Client: The target is an FCP1 homology domain-containing protein from Candidatus Curtissbacteria: MKALPKNIYIDIDGVILTKGGVPAQHLDKFLTYILSKYSVFWLTSRCHGDSKYTIKYLSQFLLPDSLSLAGKIKPTDFRLDKTEAIDFGKKFFWLDDELFASEVNTLREHDKYDSWIEVNLIKNPHQLIHLINNKLCL

The starting nanobody, numbered sequentially, is: EVQLVESGGGLVQPGGSLTLSCAASGFTFSEYGMAWYRQAPGKKRELVAFIRPGGTPIYMDSVKGRFTISRDNAKNSVYLQMNSLRAEDTAVYYCAALDLSTVKFSWGQGTLVTVSS

Here is the predicted structure of the unmutated complex.
């Protein structure tokens, strides 16, 4: 039996917020669930190693209870590629709508391409709840 | 250090009005988000209205059009004007302050609003 993934890395744009700054559907249930089961990290250009920048940005769009949940997500930092901030020594999921070619190559080099979960809230606006039921609960 | 003191609760008939006030001290009021929450007997505490530092309000659907949140940064105060009150609005109402840099809430002791004939 494989160990369950311990880390989730999550982007903001395309995952937490849709285009135009609308909060993703099922956001609070989704954040509540993953925070209860995983170590959750921001993996976004909006963080810069300090969650206060992320929270300040999100405060323009999220309700107070949603911000409280988002405040529990841990910061990361990277210069060029998000893969710089990933702990490849642990099992993880990475939720993002699009990766750079260099990031895909790095995942493949570590045999971790399947750790990326592509999020497309335009095509699948209920995806976050589907992920809980189908991918993240197992 | 953070202190929030609610006032203005009481007994009111259905269709009536009340204004709740919350006096704040111990922090830079103009930089915080301010909220009213309520807790009815046997239920979870729920958001009623939120007002951002810039003064933009947000309301839950159950109170939209009936309640108005406002803030006066010069008086370090936030208000909730409640109109067209219904029996289901009966609850203890809590003032809350949200530090947007730490995402920590500070809470008042609450003020009881009873809507009954």

Consultant: Every structure here, and every gain, loss or tie, is computed rather than measured.

Client: Does the nanobody's Leu98→Ile + Ser101→Tyr + Val103→Gln variant bind less well than the starting design?

Consultant: Yes, far less well, by prediction. Originally, in CDR3, Leu98 rests on target Pro64, Ser101 grazes target Lys52, and Val103 sits against target Ile55, Leu67, Ser68 and Gly71. The variant has no reliable placement. Polar glutamine may suit that greasy patch poorly, but no single replacement can be blamed.

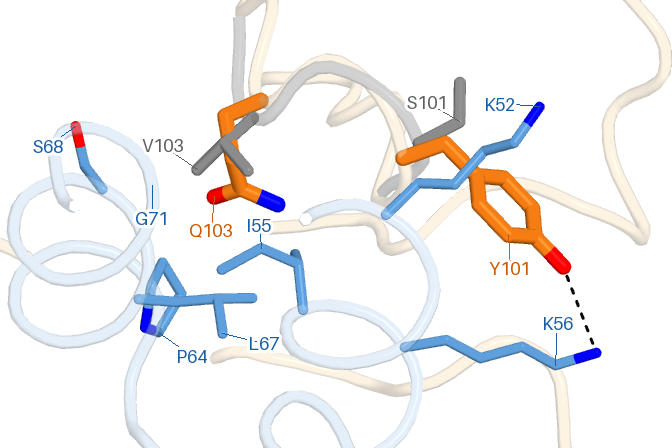
Val103→Gln and Ser101→Tyr near target Lys52, Ile55 and Leu67, with old side chains gray, new ones orange and target residues blue. These views use one predicted model apiece and draw its polar contacts as dashes; the description keeps to bonds found in a majority of the models.

Client: Would Phe105→Leu bind any differently from the incumbent, our best design so far?

Consultant: Yes, it is predicted to bind more weakly. This CDR3 phenylalanine lies against target Pro64, while leucine makes no lasting contact. Aromatic rings stack well on proline, and leucine probably lacks the reach.

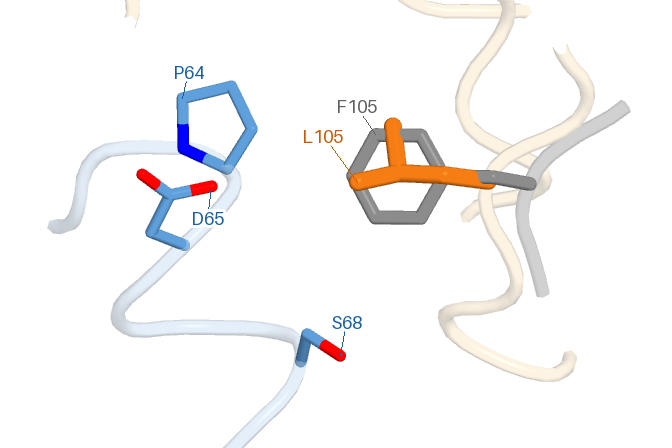
Phe105→Leu beside target Pro64, Asp65 and Ser68.

Client: Is Gly54→Asn a weaker or stronger partner?

Consultant: Apparently neither, as modelled. Neither residue at this CDR2 position steadily touches the target. Glycine stays.

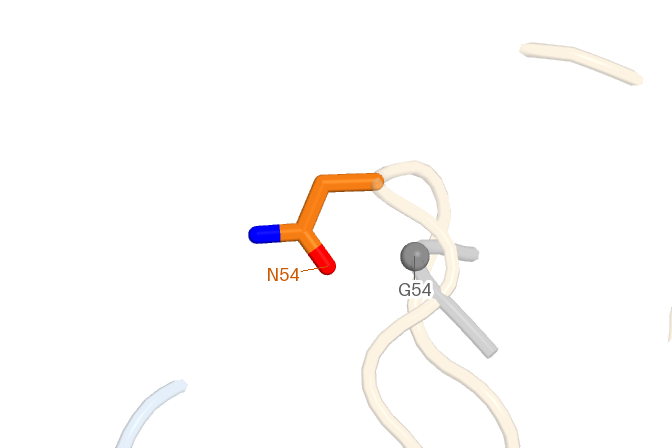
Gly54→Asn, with no target residue close enough to draw.

Client: Compared with the incumbent, has Leu98→Asp improved binding?

Consultant: No, predicted binding declines sharply. Leucine covers target Pro64, whereas the aspartate variant finds no convincing fit. Burying a charge against that nonpolar ring is probably costly.

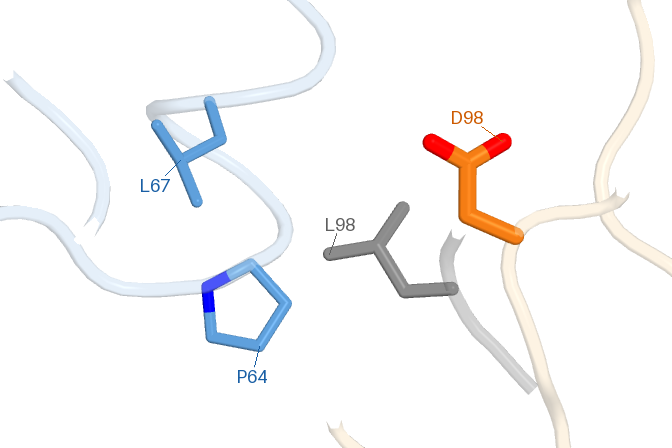
Leu98→Asp, laid onto the earlier pose, near target Pro64 and Leu67.

Client: Does Arg52→Lys bind less well?

Consultant: No, it is expected to bind just as well. In CDR2, arginine hydrogen-bonds to the backbone of target Ser59, and lysine to that of target Gln60. Either long, positive donor seems to serve, and arginine is retained.

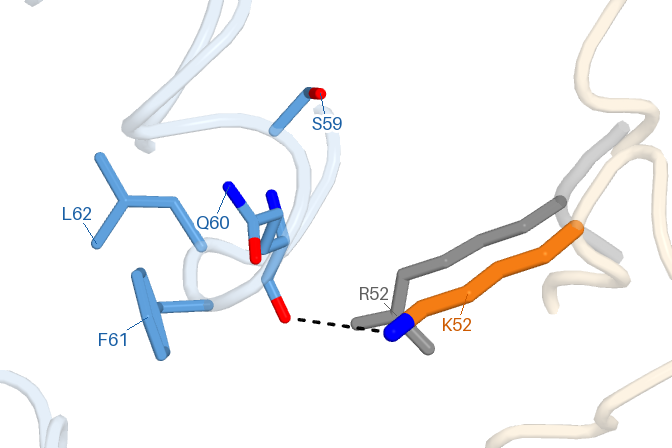
Arg52→Lys beside target Ser59 and Gln60.

Client: Would Ser101→Pro + Val103→Ile + Phe105→Ile change binding?

Consultant: Yes, computed binding is much weaker. The original residues meet target Lys52, the Ile55 and Leu67 patch, and Pro64, respectively; the variant cannot be placed with confidence. Proline might distort CDR3, and losing the aromatic ring may hurt again, but these effects aren't separated.

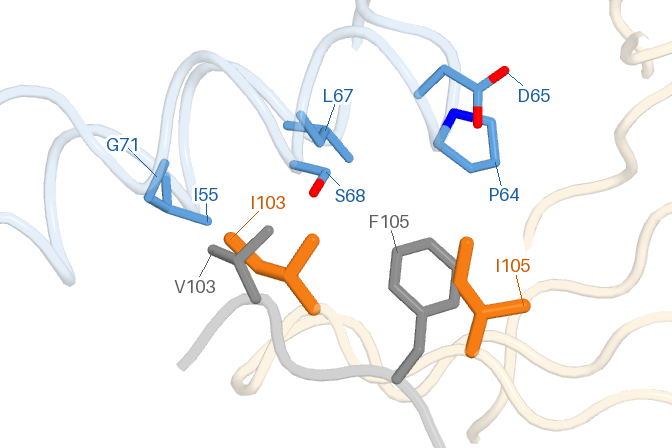
Val103→Ile and Phe105→Ile near target Ile55, Pro64 and Leu67.

Client: Is Arg52→Tyr a weaker or stronger partner?

Consultant: Much weaker, the prediction suggests. Arginine's bond to the target's Ser59 backbone gives way to an uncertain arrangement. A rigid, neutral ring probably cannot imitate a flexible, charged chain.

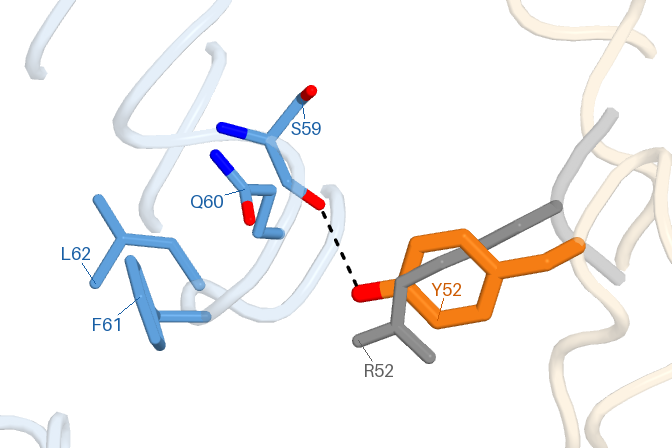
Arg52→Tyr near target Ser59, Gln60 and Phe61.

Client: Does Phe50→Asp + Arg52→Leu + Ser101→Gln improve on the incumbent?

Consultant: No, modelled binding falls steeply, and no dependable complex emerges. CDR2 gives up both the ring that meets target Pro64 and the donor to target Ser59, while position 101 only brushes the target beforehand. Either CDR2 loss could plausibly matter.

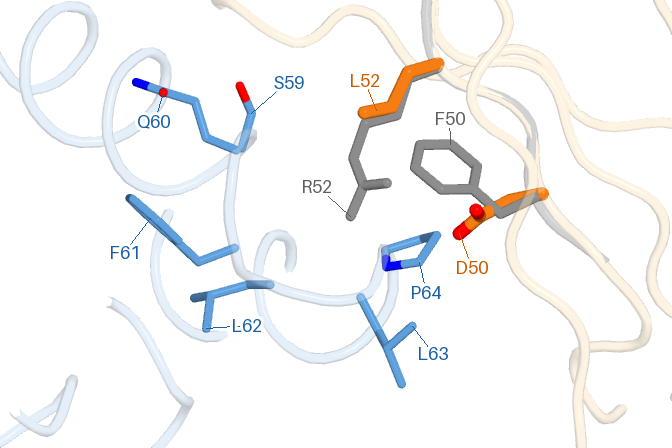
Arg52→Leu and Phe50→Asp, laid onto the earlier pose, near target Ser59, Leu63 and Pro64.

Client: Does Pro57→Ala + Ser101→Asp + Lys104→Thr bind less well?

Consultant: No, about as well, by prediction. Binder positions 57, in CDR2, and 104, in CDR3, have no stable contact before or after, and Asp101 only skims target Lys52, as serine does. The starting design remains the incumbent.

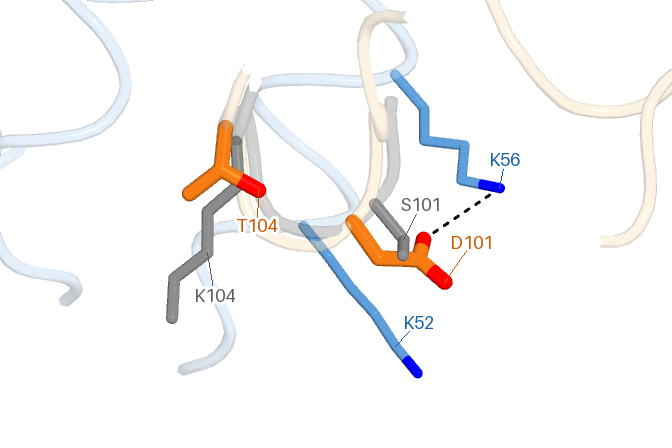
Ser101→Asp and Lys104→Thr with target Lys52 and Lys56.

Client: Would Ile58→Val bind any differently?

Consultant: Yes, it is predicted to bind more strongly, and becomes the incumbent. Both side chains at this CDR2 position lean on target Leu63. Valine is one carbon smaller, but the contacts don't explain the gain.

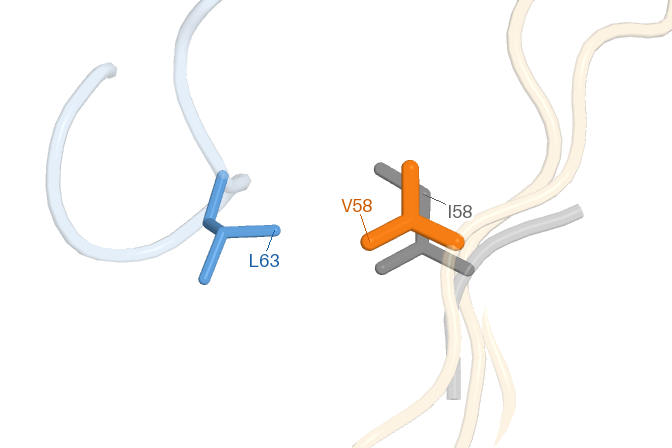
Ile58→Val beside target Leu63.

Client: With Val58 carried forward, is Leu100→Phe a weaker or stronger partner?

Consultant: Neither, it appears from the model. This CDR3 leucine touches target Ser59, and phenylalanine also reaches target Leu67. The extra nonpolar contact brings no evident benefit, so leucine stays.

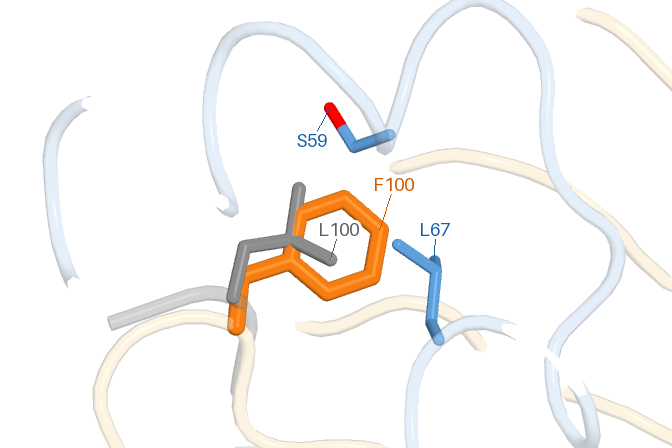
Leu100→Phe near target Ser59 and Leu67.

Client: Has binding improved with Arg52→Asp + Leu100→Phe + Phe105→Trp?

Consultant: No, computed binding drops greatly, leaving no trustworthy placement. In the incumbent, Arg52 bonds to the backbones of target Ser59 and Gln60, Leu100 meets target Ser59, and Phe105 meets target Pro64. Since Phe100 alone is tolerated, suspicion falls on the charge reversal or the bulky tryptophan.

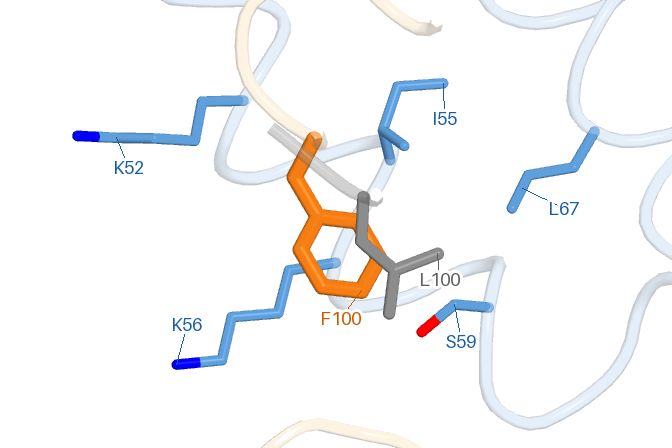
Leu100→Phe near target Ile55, Ser59 and Leu67.

Client: Does Thr56→Ser bind less well?

Consultant: No, predicted binding is on a par. Neither residue holds a target contact, so the methyl group at this CDR2 position seems dispensable. The incumbent stands.

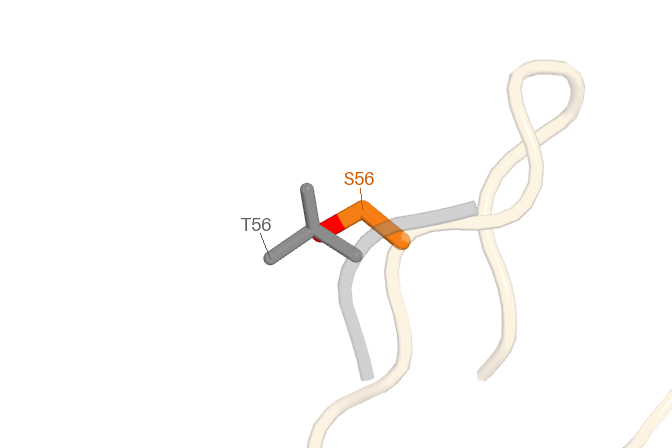
Thr56→Ser, with no target residue near enough to show.

Client: Would Arg52→Asn make a difference?

Consultant: Yes, modelled binding weakens. Asparagine hydrogen-bonds to target Ser59 but lacks arginine's hold on target Gln60. Elsewhere, binder Phe50 and Leu100 gain contacts with target Leu67 and Ile55. However, binder Tyr37 loses its hydrogen bond to target Asp65, and binder Met60 and Leu98 leave target Leu63 and Pro64. The shorter side chain may shift the whole interface.

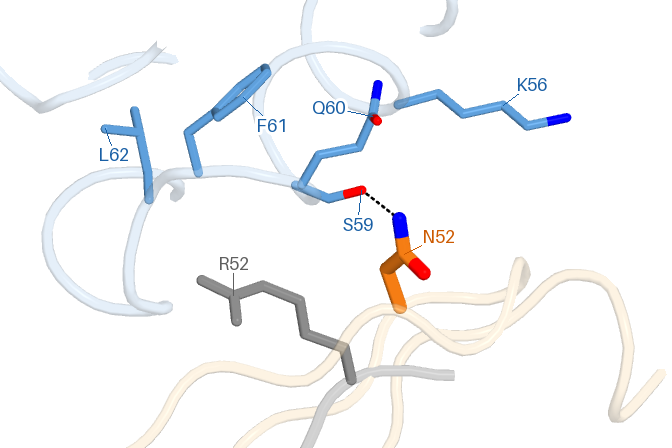
Arg52→Asn near target Lys56, Ser59 and Gln60.

Client: Is Tyr32→His + Ser101→Asp + Val103→Ala a weaker or stronger partner?

Consultant: Stronger, by prediction, and all three replacements join the incumbent. Where serine only grazes target Lys52, Asp101 rests against it and forms a salt bridge with target Lys56. Ala103 keeps target Ile55 and Leu67 but releases Ser68 and Gly71. Position 32, in CDR1, has no steady contact either way. Binder Phe105 gains target Ser68, while binder Met60 loses target Leu63.

The earlier variant containing Asp101 shows neither bridge nor gain, so perhaps the smaller alanine lets the loop settle closer. No replacement can take sole credit.

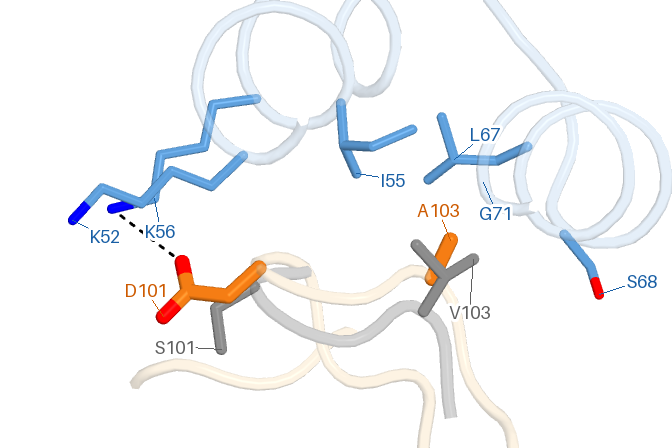
Val103→Ala and Ser101→Asp near target Lys52, Ile55, Lys56 and Leu67.

Client: Compared with that incumbent, does Gly33→Ile improve binding?

Consultant: Yes, predicted binding improves, and the replacement is kept. Glycine in CDR1 makes no lasting contact, whereas isoleucine lightly brushes target Ser59, Pro64 and Leu67. Binder Phe50 gains target Leu63, binder Phe105 gains target Asp65, and binder Ala103's backbone hydrogen-bonds to target Ser68. Binder Leu100 and Ala103 let go of target Ser59 and Leu67, respectively. Isoleucine may fill a gap and reseat its neighbours.

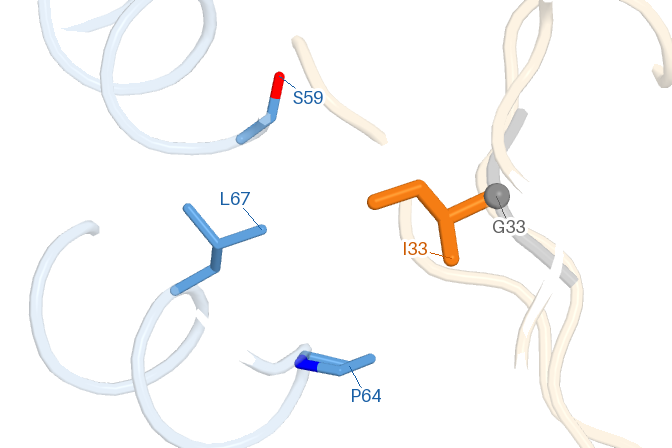
Gly33→Ile near target Ser59, Pro64 and Leu67.

Client: Does Ala103→Asp bind less well?

Consultant: Yes, far less well, as computed. The backbone bond to target Ser68 survives, but the residue trades target Ile55 for Gly71. A carboxylate is probably unwelcome beside that nonpolar patch, so alanine stays.

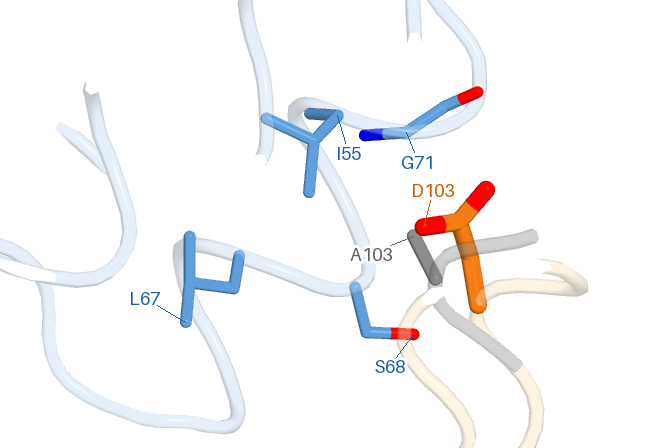
Ala103→Asp near target Ile55, Leu67, Ser68 and Gly71.

Client: Which design is best overall?

Consultant: The one carrying Tyr32→His + Gly33→Ile + Ile58→Val + Ser101→Asp + Val103→Ala, which has a confidently modelled interface and is predicted to bind far better than the start: EVQLVESGGGLVQPGGSLTLSCAASGFTFSEHIMAWYRQAPGKKRELVAFIRPGGTPVYMDSVKGRFTISRDNAKNSVYLQMNSLRAEDTAVYYCAALDLDTAKFSWGQGTLVTVSS

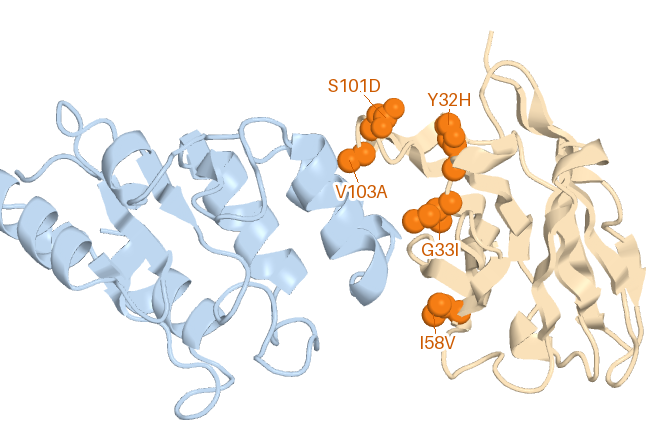
The final complex, with the target pale blue, the binder pale orange and side chains differing from the start as orange spheres.

Client: What does this target want from a binder?

Consultant: The predictions favor nonpolar side chains around target Pro64: framework Leu47, Phe50, Leu98 and Phe105. Polar anchors accompany them, with framework Tyr37 bonding to target Asp65 and a long, positive residue at binder position 52 reaching the target backbone at Ser59 or Gln60.

On the binder, they also favor isoleucine at 33, valine at 58, and a small nonpolar residue at 103 together with Asp101 and His32, a trio supported only as a group. They argue against aspartate at 98 or 103, trading the ring at 105 for leucine, and asparagine or tyrosine at 52.